The target is a bacterial cyclic nucleotide-binding domain-containing protein.

Target sequence: MGQERDLLRETDIFRNLTEDQIRKILKISRQVTFAEGEVIMREGEDGDTLYIILEGTVEVVKSLVRGDMDEEENRKNKVFTRLDASGHAVFGEIALLETMQRTATIKTVTKCRFYEIKKDDFLNLAETDHELGFRILLNLARIVSARLRKANEDTIKLTTALSIILRES

Starting minibinder: GLEQNKKMLIILLREFAKFVPPKVRKDLSRVIKEIQEIKDEKQLPKFLRIVRKLLKAFENLHDTPDFGYNFMKQQLIDFMKEVLANN

Structure prediction before any mutation:
């Protein structure tokens, strides 16, 4: 119970919530268990759920384009990494605002436990507790604003580098 | 060799292109075409200049909450470093 509250407080979207507000978030959360080898999220599917890993290890799997390389290099083109509870991994935090297409497949490597929070359950809670809703939405707005600034900066960095490469060709 | 490094770079760039705005994706497609047209070992210096410029840009990109973006960015960085270290 205390460990789970600490995990929520370390999540950017739940920063600076009161003890009572954290308790309300826990009330709308569901603990879910996945066996080893199960798919939690599939690349390309819509998602409206935030997951917080409590126990176990997952891997992130990405399929590469298979064009003219399928015959010789297909196996070498798969890329994945692993995430676990010690890293306090959170998946899909923006899903509390809107349904978004998943950008990678997440598959369990061990038996895993998660907290699962659905968008609609959060929105219903925020409608009944406006202070809680405001604090979380403000946190999300700051996260989204920072992501937009960084995305714009990255676009400029990439556009600049690519233009230089094309001119010097 | 050069041909294998070209093919891998193109695959990774095409995957990364899925995570960027259309303007960047268009420019990436044009750079991919330039890479495809490098066919001769005499052109290795040109290939390496492209790799160095791409690596410099990619190393300065931010991490985001998008696991796919971060993942593909790092795969490109690691691969380009390997290409430069071996040539």
């Amino acid at each position: 119970m205390g460990q789970e509250r600490d995990l929520l407080r370390e999540t950017d979207i739940f920063r600076n919530l009161t003890e009572d507000q954290i308790r309300k978030i826990l009330k709308i959360s569901r603990q879910v268990t996945f066996a080893e080898g199960e798919v939690i999220m599939r690349e390309g599917e819509d998602g409206d759920t935030l997951y917080i890993i409590l126990e176990g290890t997952v891997e992130v799997v990405k399929s590469l384009v298979r064009g003219d390389m399928d015959e010789e290099e297909n196996r070498k083109n798969k890329v994945f990494t692993r995430l676990d509870a010690s890293g306090h991994a959170v998946f899909g935090e923006i899903a509390l605002l809107e349904t978004m297409q998943r950008t990678a497949t997440i598959k369990t490597v061990t038996k895993c436990r998660f907290y699962e929070i659905k968008k609609d359950d959060f929105l219903n809670l925020a409608e009944t507790d406006h202070e809680l809703g405001f604090r979380i939405l403000l946190n999300l707005a700051r996260i989204v604003s920072a992501r937009l600034r960084k995305a714009n900066e990255d676009t400029i960095k990439l556009t600049t580098a690519l233009s230089i490469i094309l001119r010097e060709s | 060799g050069l041909e294998q490094n070209k093919k891998m770079l193109i695959i990774l760039l095409r995957e990364f292109a899925k995570f960027v705005p259309p303007k960047v994706r268009k420019d990436l497609s044009r750079v991919i075409k330039e890479i495809q047209e490098i066919k001769d070992e005499k052109q290795l210096p040109k290939f390496l200049r492209i790799v160095r410029k791409l690596l410099k840009a990619f190393e300065n990109l931010h991490d985001t909450p998008d696991f796919g973006y971060n993942f593909m960015k790092q795969q490109l960085i690691d691969f380009m470093k390997e290409v430069l270290a071996n040539n």

All structures and binding outcomes here are computed predictions, not measurements.

## Design 1: K23Y

The binder's Lys23 only grazes the target's Thr159. In comparison to the starting design, the binder carrying K23Y shows essentially no change in predicted affinity. Tyr23 finds no lasting partner, which suggests a peripheral position. The replacement is not kept.

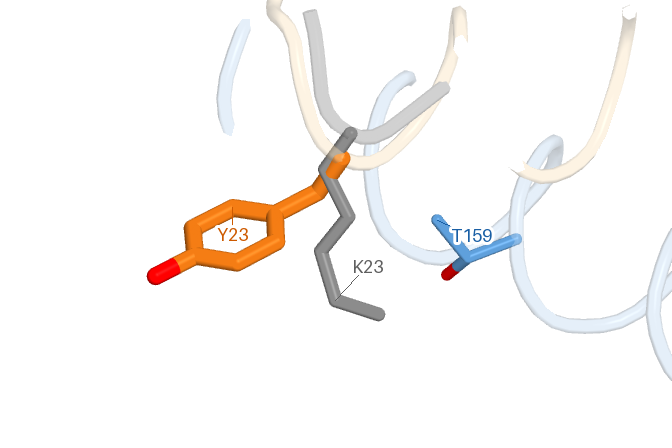
K23Y beside Thr159, with the old side chain gray, the new one orange and target residues blue. Throughout, dashed lines are the polar contacts of just the one model drawn; the text counts only contacts that most of the models share.

## Design 2: F19M, E34H, L61R

The binder's Phe19 rests on target Lys62 and Thr103, Glu34 on Ser169, and Leu61 on Asp154, Lys157 and Leu158. Next to the best design so far, this variant is predicted to bind far worse. No reliable complex emerges. Arg61 may bring unwelcome charge near target Lys157 and Leu158, but no replacement is tested alone.

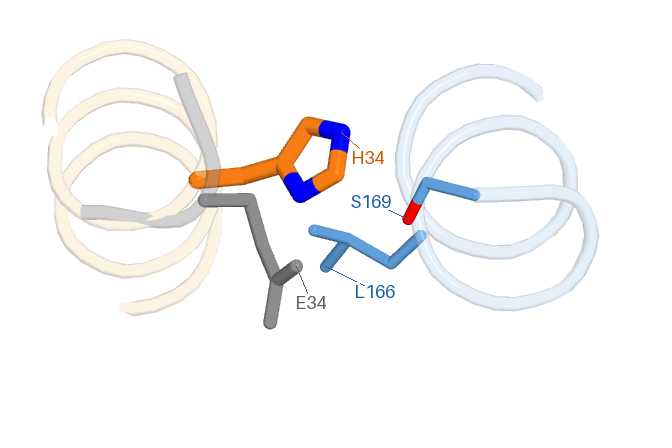
E34H with target Leu166 and Ser169.

## Design 3: D27E

The binder's Asp27 lies against target Leu162. The predicted effect of D27E on binding is negligible. Glu27 keeps that contact, and a longer acid presumably offers a hydrophobic neighbor little more. Asp27 stays.

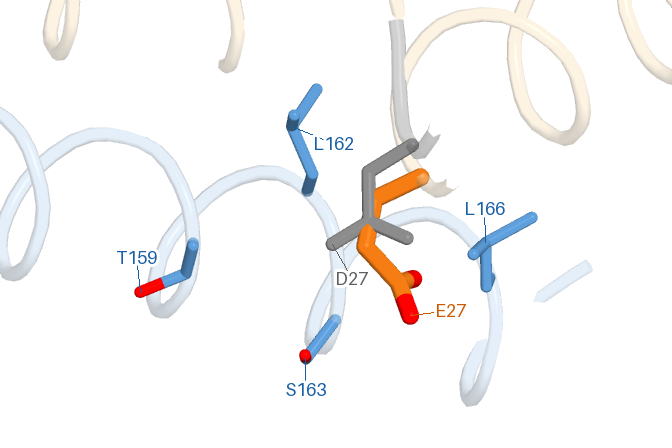
D27E with target Thr159, Leu162, Ser163 and Leu166.

## Design 4: K46L, F58V

The binder's Lys46 brushes target Ser169, while Phe58 packs against Leu158. Compared with the best design so far, this binder shows about the same predicted affinity. Leu46 has no stable contact and the smaller Val58 hardly reaches target Leu158, so some lost packing seems tolerable here. Neither is kept.

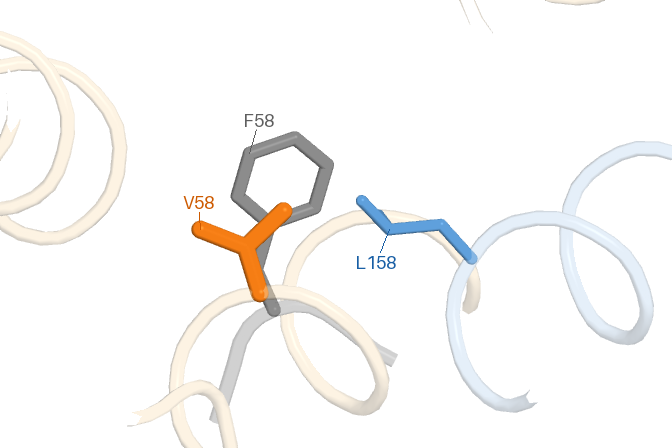
F58V beside target Leu158.

## Design 5: K18Q, L54R, A57E

The binder's Lys18 sits near the like charge of target Lys62, Leu54 packs against Ile165, and Ala57 skims Lys157 and Ala161. This variant is predicted to bind far worse than the best design so far. Its placement is uncertain. New charges at 54 and 57, facing a largely nonpolar helix surface, are plausible but unproven causes.

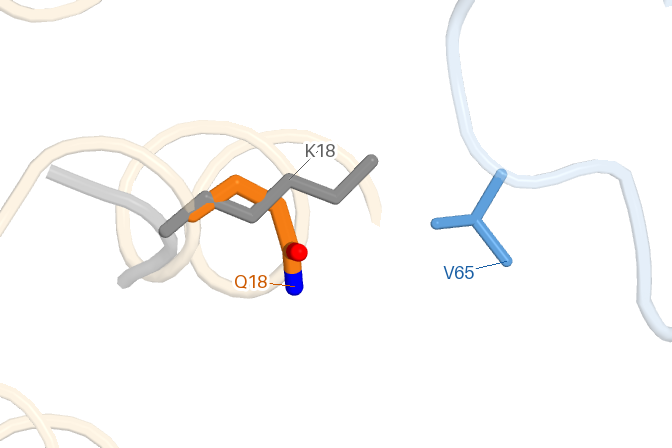
K18Q near target Val65, with the variant laid onto the earlier design's pose.

## Design 6: K7E, F16W, K23R

The binder's Lys7 and Lys23 lightly touch target Met69 and Thr159, respectively, and Phe16 meets Leu158. The predicted effect on binding is roughly neutral. Glu7 forms a salt bridge with target Arg66, while Trp16 and Arg23 keep their predecessors' contacts. Lost packing by binder Phe19, Phe58 and Leu61 may offset the bridge. None is kept.

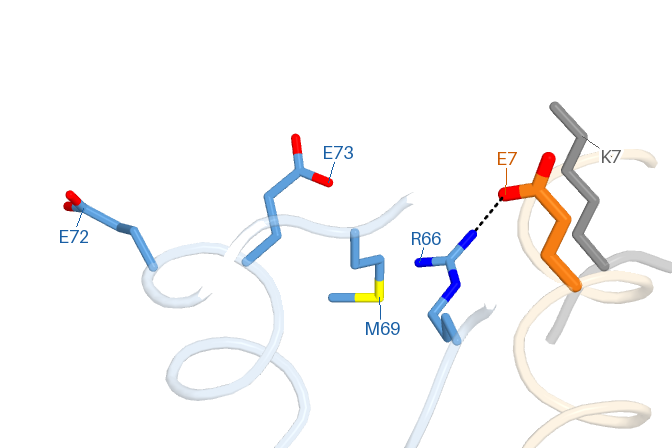
K7E with target Arg66, Met69, Glu72 and Glu73.

## Design 7: F71Y

The binder's Phe71, in helix 4, lies on target Lys62, Val79, Phe80 and Thr81. In comparison to the best design so far, the binder carrying F71Y shows a gain in predicted affinity. Tyr71 packs against target Lys78 and Phe80 and hydrogen bonds to Lys78, while binder Phe67 now also reaches Phe80. Tyrosine probably suits this strand by combining an aromatic ring with a polar tip. F71Y is carried forward.

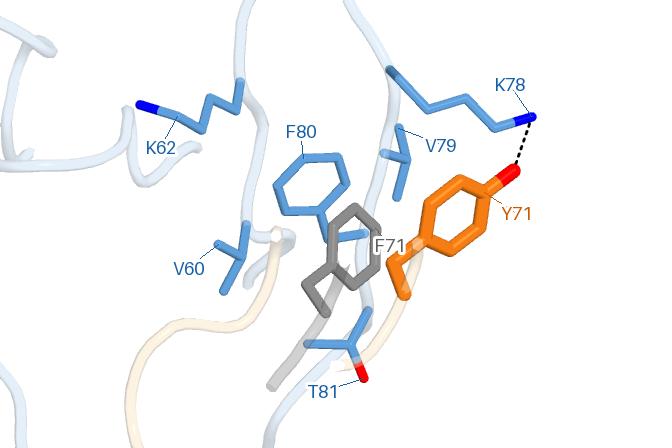
F71Y with target Val60, Lys62, Lys78, Val79, Phe80 and Thr81.

## Design 8: N60A, P65E

The binder's Asn60 touches target Lys157 and hydrogen bonds to it through the backbone, and Pro65, in a loop, rests on Arg147. Next to the best design so far, this variant is predicted to bind better. Ala60 preserves both interactions, and Glu65 adds a salt bridge to target Arg147. That charge pairing is the likelier explanation, though it is not isolated. Both are carried forward.

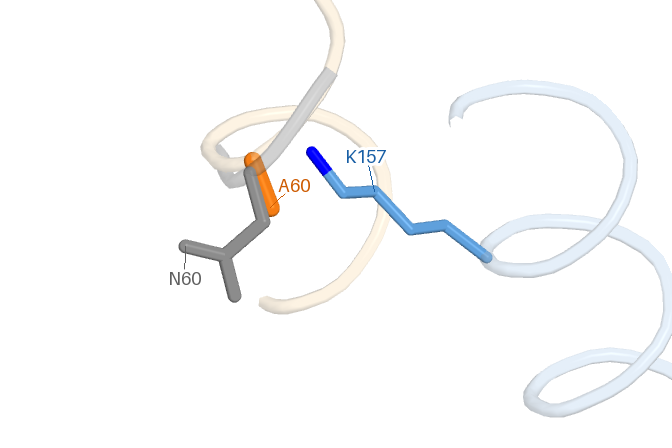
N60A beside target Lys157.

## Design 9: R25K

The binder's Arg25 has no lasting contact with the target. The predicted effect of R25K on binding is essentially nil. Lys25 also makes none and keeps the charge, so little change is expected. Arg25 stays.

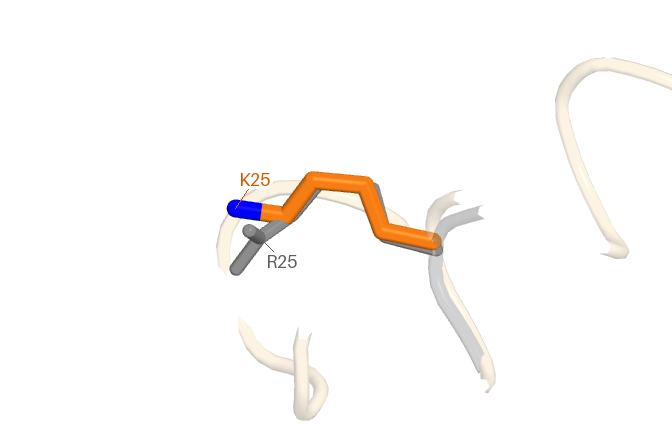
R25K, with no target residue close enough to be drawn.

## Design 10: V31W, A60Y

The binder's Val31 nestles among target Leu162, Ile165 and Leu166, and Ala60 sits against Lys157. Compared with the best design so far, this binder shows a large loss of predicted affinity. It has no dependable docking position. Tryptophan probably overfills the space that valine occupies, although Tyr60 may contribute.

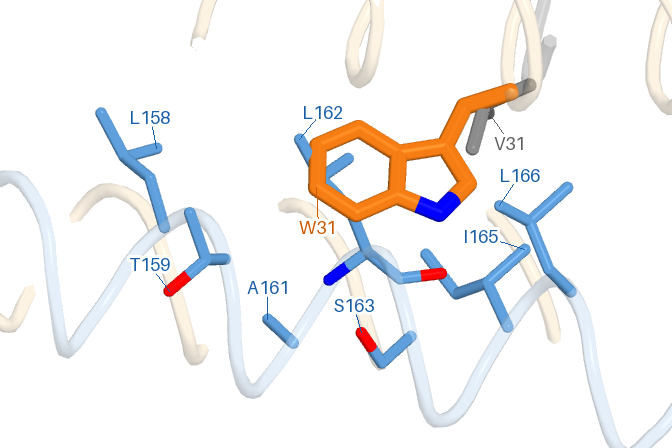
V31W, laid onto the earlier design's pose, with target Leu158, Thr159, Ala161, Leu162, Ser163, Ile165 and Leu166.

## Design 11: D27L, K53R, M72Y

The binder's Asp27 touches target Leu162, and Lys53 lies along Ile164 and Ile165 while pairing with Glu168. Met72 by now has no stable contact. This variant is predicted to bind better than the best design so far. Leu27 covers target Thr159 as well as Leu162, Arg53 keeps lysine's interactions and also packs against Glu168, and Tyr72 grazes Lys78 and Phe80. Trading an acid for leucine beside a nonpolar patch plausibly helps, but the credit cannot be divided. All three are carried forward.

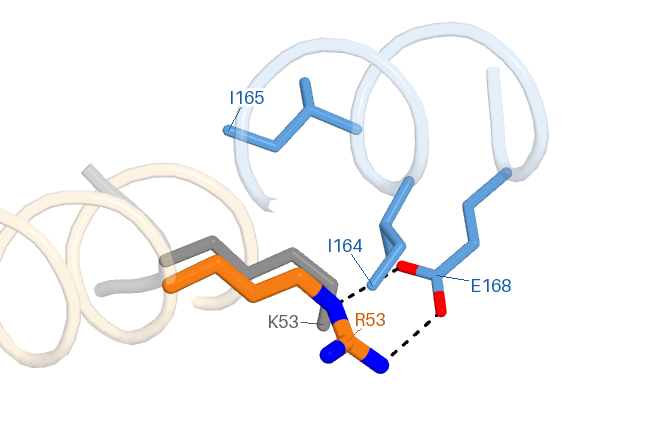
K53R with target Ile164, Ile165 and Glu168.

## Design 12: E3Q, K23P, R53K

The binder's Glu3 has no regular partner, Lys23 now rests on target Thr159, and Arg53 engages Ile164, Ile165 and Glu168. The predicted effect on binding is about neutral. Gln3 and Pro23 make no lasting contact, while Lys53 retains the salt bridge and isoleucine packing. Either basic residue apparently serves at 53. None is kept.

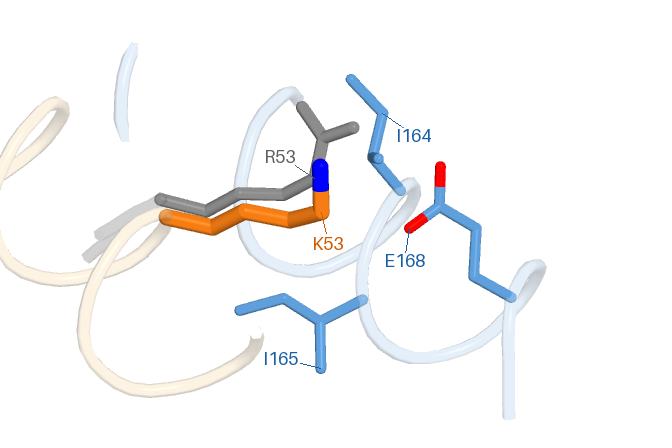
R53K with target Ile164, Ile165 and Glu168.

## Design 13: F67L

The binder's Phe67 spans target Val60, Phe80, Thr81 and Leu83. In comparison to the best design so far, the binder carrying F67L shows a loss of predicted affinity. Leu67 reaches only Val60 and Thr81. Hydrophobicity alone seems insufficient, as the broad ring covers these strands more fully. Phe67 stays.

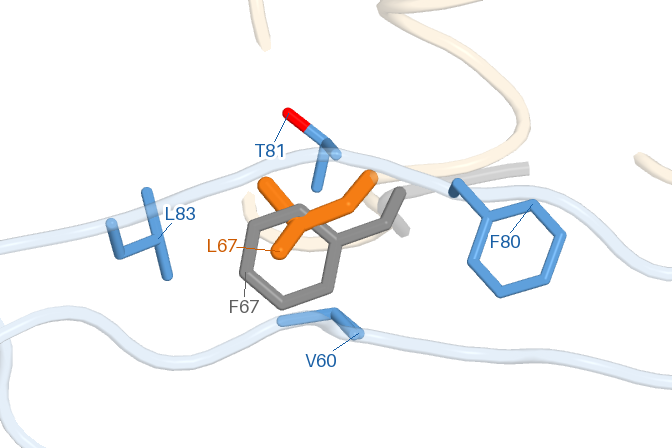
F67L with target Val60, Phe80, Thr81 and Leu83.

## Design 14: V31K

The binder's Val31 sits among target Leu162, Ile165 and Leu166. Next to the best design so far, the V31K variant is predicted to bind far worse. No trustworthy complex is obtained, and this time one replacement is responsible. Lysine would be costly to bury here, and together with design 10 this suggests a need for a compact, nonpolar side chain.

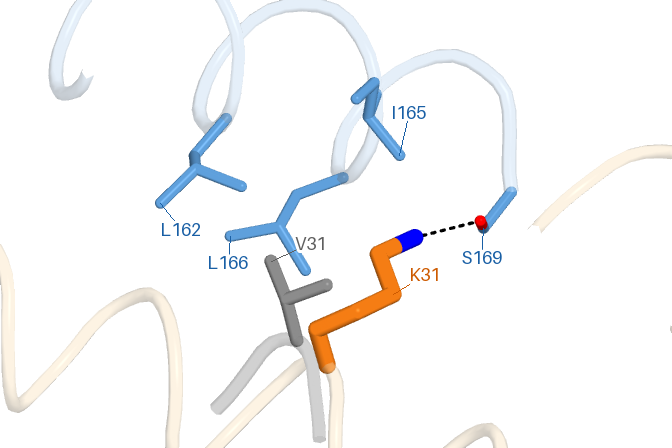
V31K with target Leu162, Ile165, Leu166 and Ser169.

## Design 15: L54Y

The binder's Leu54 packs against target Ile165. The predicted effect of L54Y on binding is unfavorable. Tyr54 additionally reaches target Leu162, but binder Glu34 loses a hydrogen bond to Ser169 and Arg53 its packing on Glu168. The larger ring may disturb the fit between the helices, so Leu54 stays.

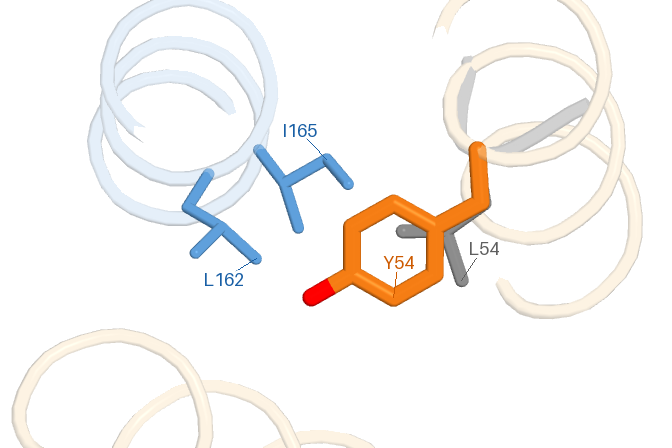
L54Y with target Leu162 and Ile165.

## Design 16: K23E, L27A, F67L

The binder's Lys23 touches target Thr159, Leu27 covers Thr159 and Leu162, and Phe67 spans Val60, Phe80, Thr81 and Leu83. Compared with the best design so far, this binder shows lower predicted affinity. Glu23 shifts to target Thr155, Ala27 gives up Thr159, and Leu67 misses Leu83. F67L was unfavorable alone and could explain the result, leaving the other two unresolved.

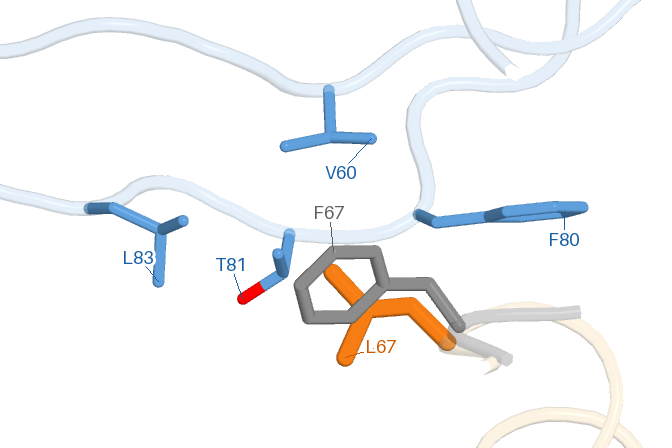
F67L with target Val60, Phe80, Thr81 and Leu83.

## Design 17: F58L, H62D, T64H

The binder's Phe58 meets target Leu158, and Thr64 brushes Asp154. Between them, His62 packs against target Lys150, Glu153 and Asp154, hydrogen bonding to both acids. This variant is predicted to bind worse than the best design so far.

Leu58 hardly reaches target Leu158. Asp62 keeps the Lys150 contact and a backbone bond to Asp154, but loses histidine's side-chain bonds and puts like charge beside Asp154. His64 touches target Ala151 and bonds to Asp154, while binder Tyr69 loses its own bond there. Since a smaller residue at 58 was tolerated in design 4, H62D is the main suspect.

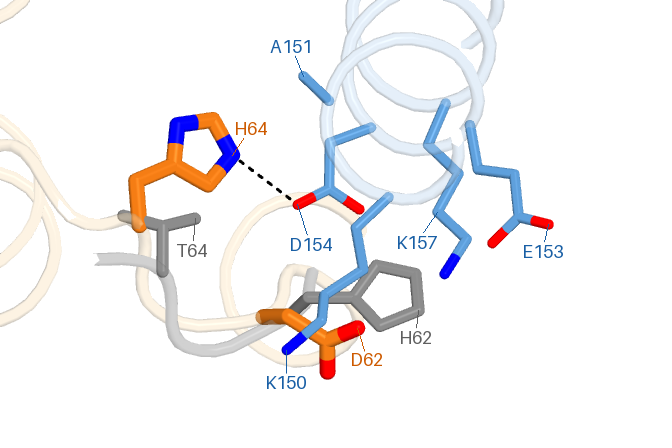
H62D and T64H with target Lys150, Ala151, Glu153, Asp154 and Lys157.

## Design 18: R30Q, Q43D

The binder's Arg30 lies against target Leu166, and Gln43 has no stable contact. The predicted effect on binding is negligible. Gln30 keeps the packing, suggesting that it needs no charge, and Asp43 finds no partner. Neither is kept.

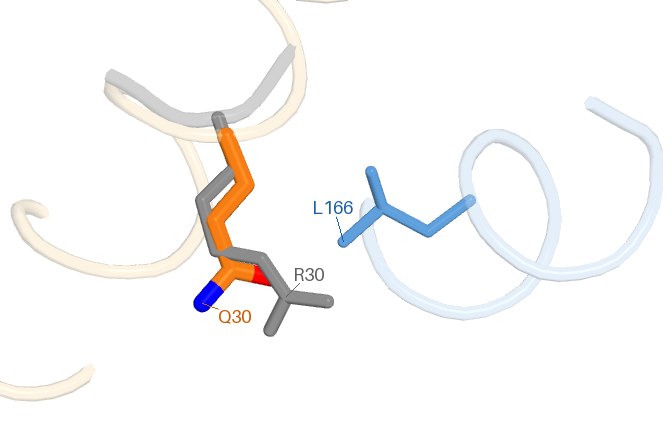
R30Q beside target Leu166.

## What this target wants

The best overall is design 11, which carries D27L, K53R, N60A, P65E, F71Y and M72Y and is predicted to bind far better than the starting design.

Final sequence: GLEQNKKMLIILLREFAKFVPPKVRKLLSRVIKEIQEIKDEKQLPKFLRIVRRLLKAFEALHDTEDFGYNYYKQQLIDFMKEVLANN

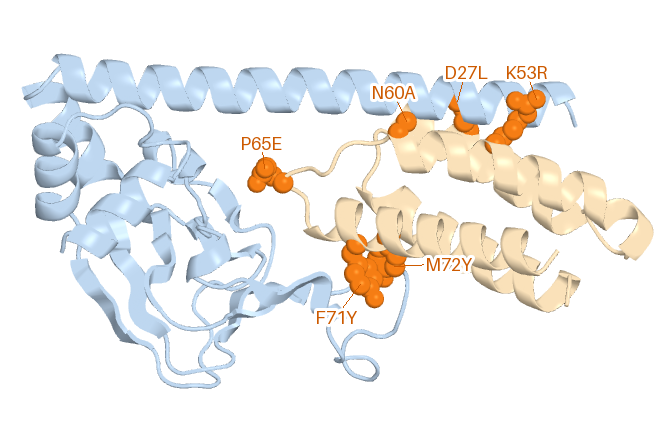
The final complex, with the target pale blue, the binder pale orange and side chains that differ from the start as orange spheres.

The predictions favor well-fitted nonpolar side chains along the target helix from Leu158 to Leu166. Binder Val31 and Leu54 are the best-supported examples, with Leu27, Leu28, Ile50 and Phe58 extending the surface. On the target's strands around Phe80, they favor aromatic residues: phenylalanine at binder position 67 and tyrosine at 71.

The favored polar pattern has binder His62 and Tyr69 hydrogen bonding to target Asp154, Glu65 facing Arg147, and arginine or lysine at 53 facing Glu168. Binder positions 23, 25, 30 and 43 appear more forgiving.

The predictions argue against charge or bulk at 31 and 54, a smaller side chain at 67 and, less certainly, an acid at 62 or arginine at 61. An added contact does not by itself mean better predicted binding, especially if neighboring ones are lost.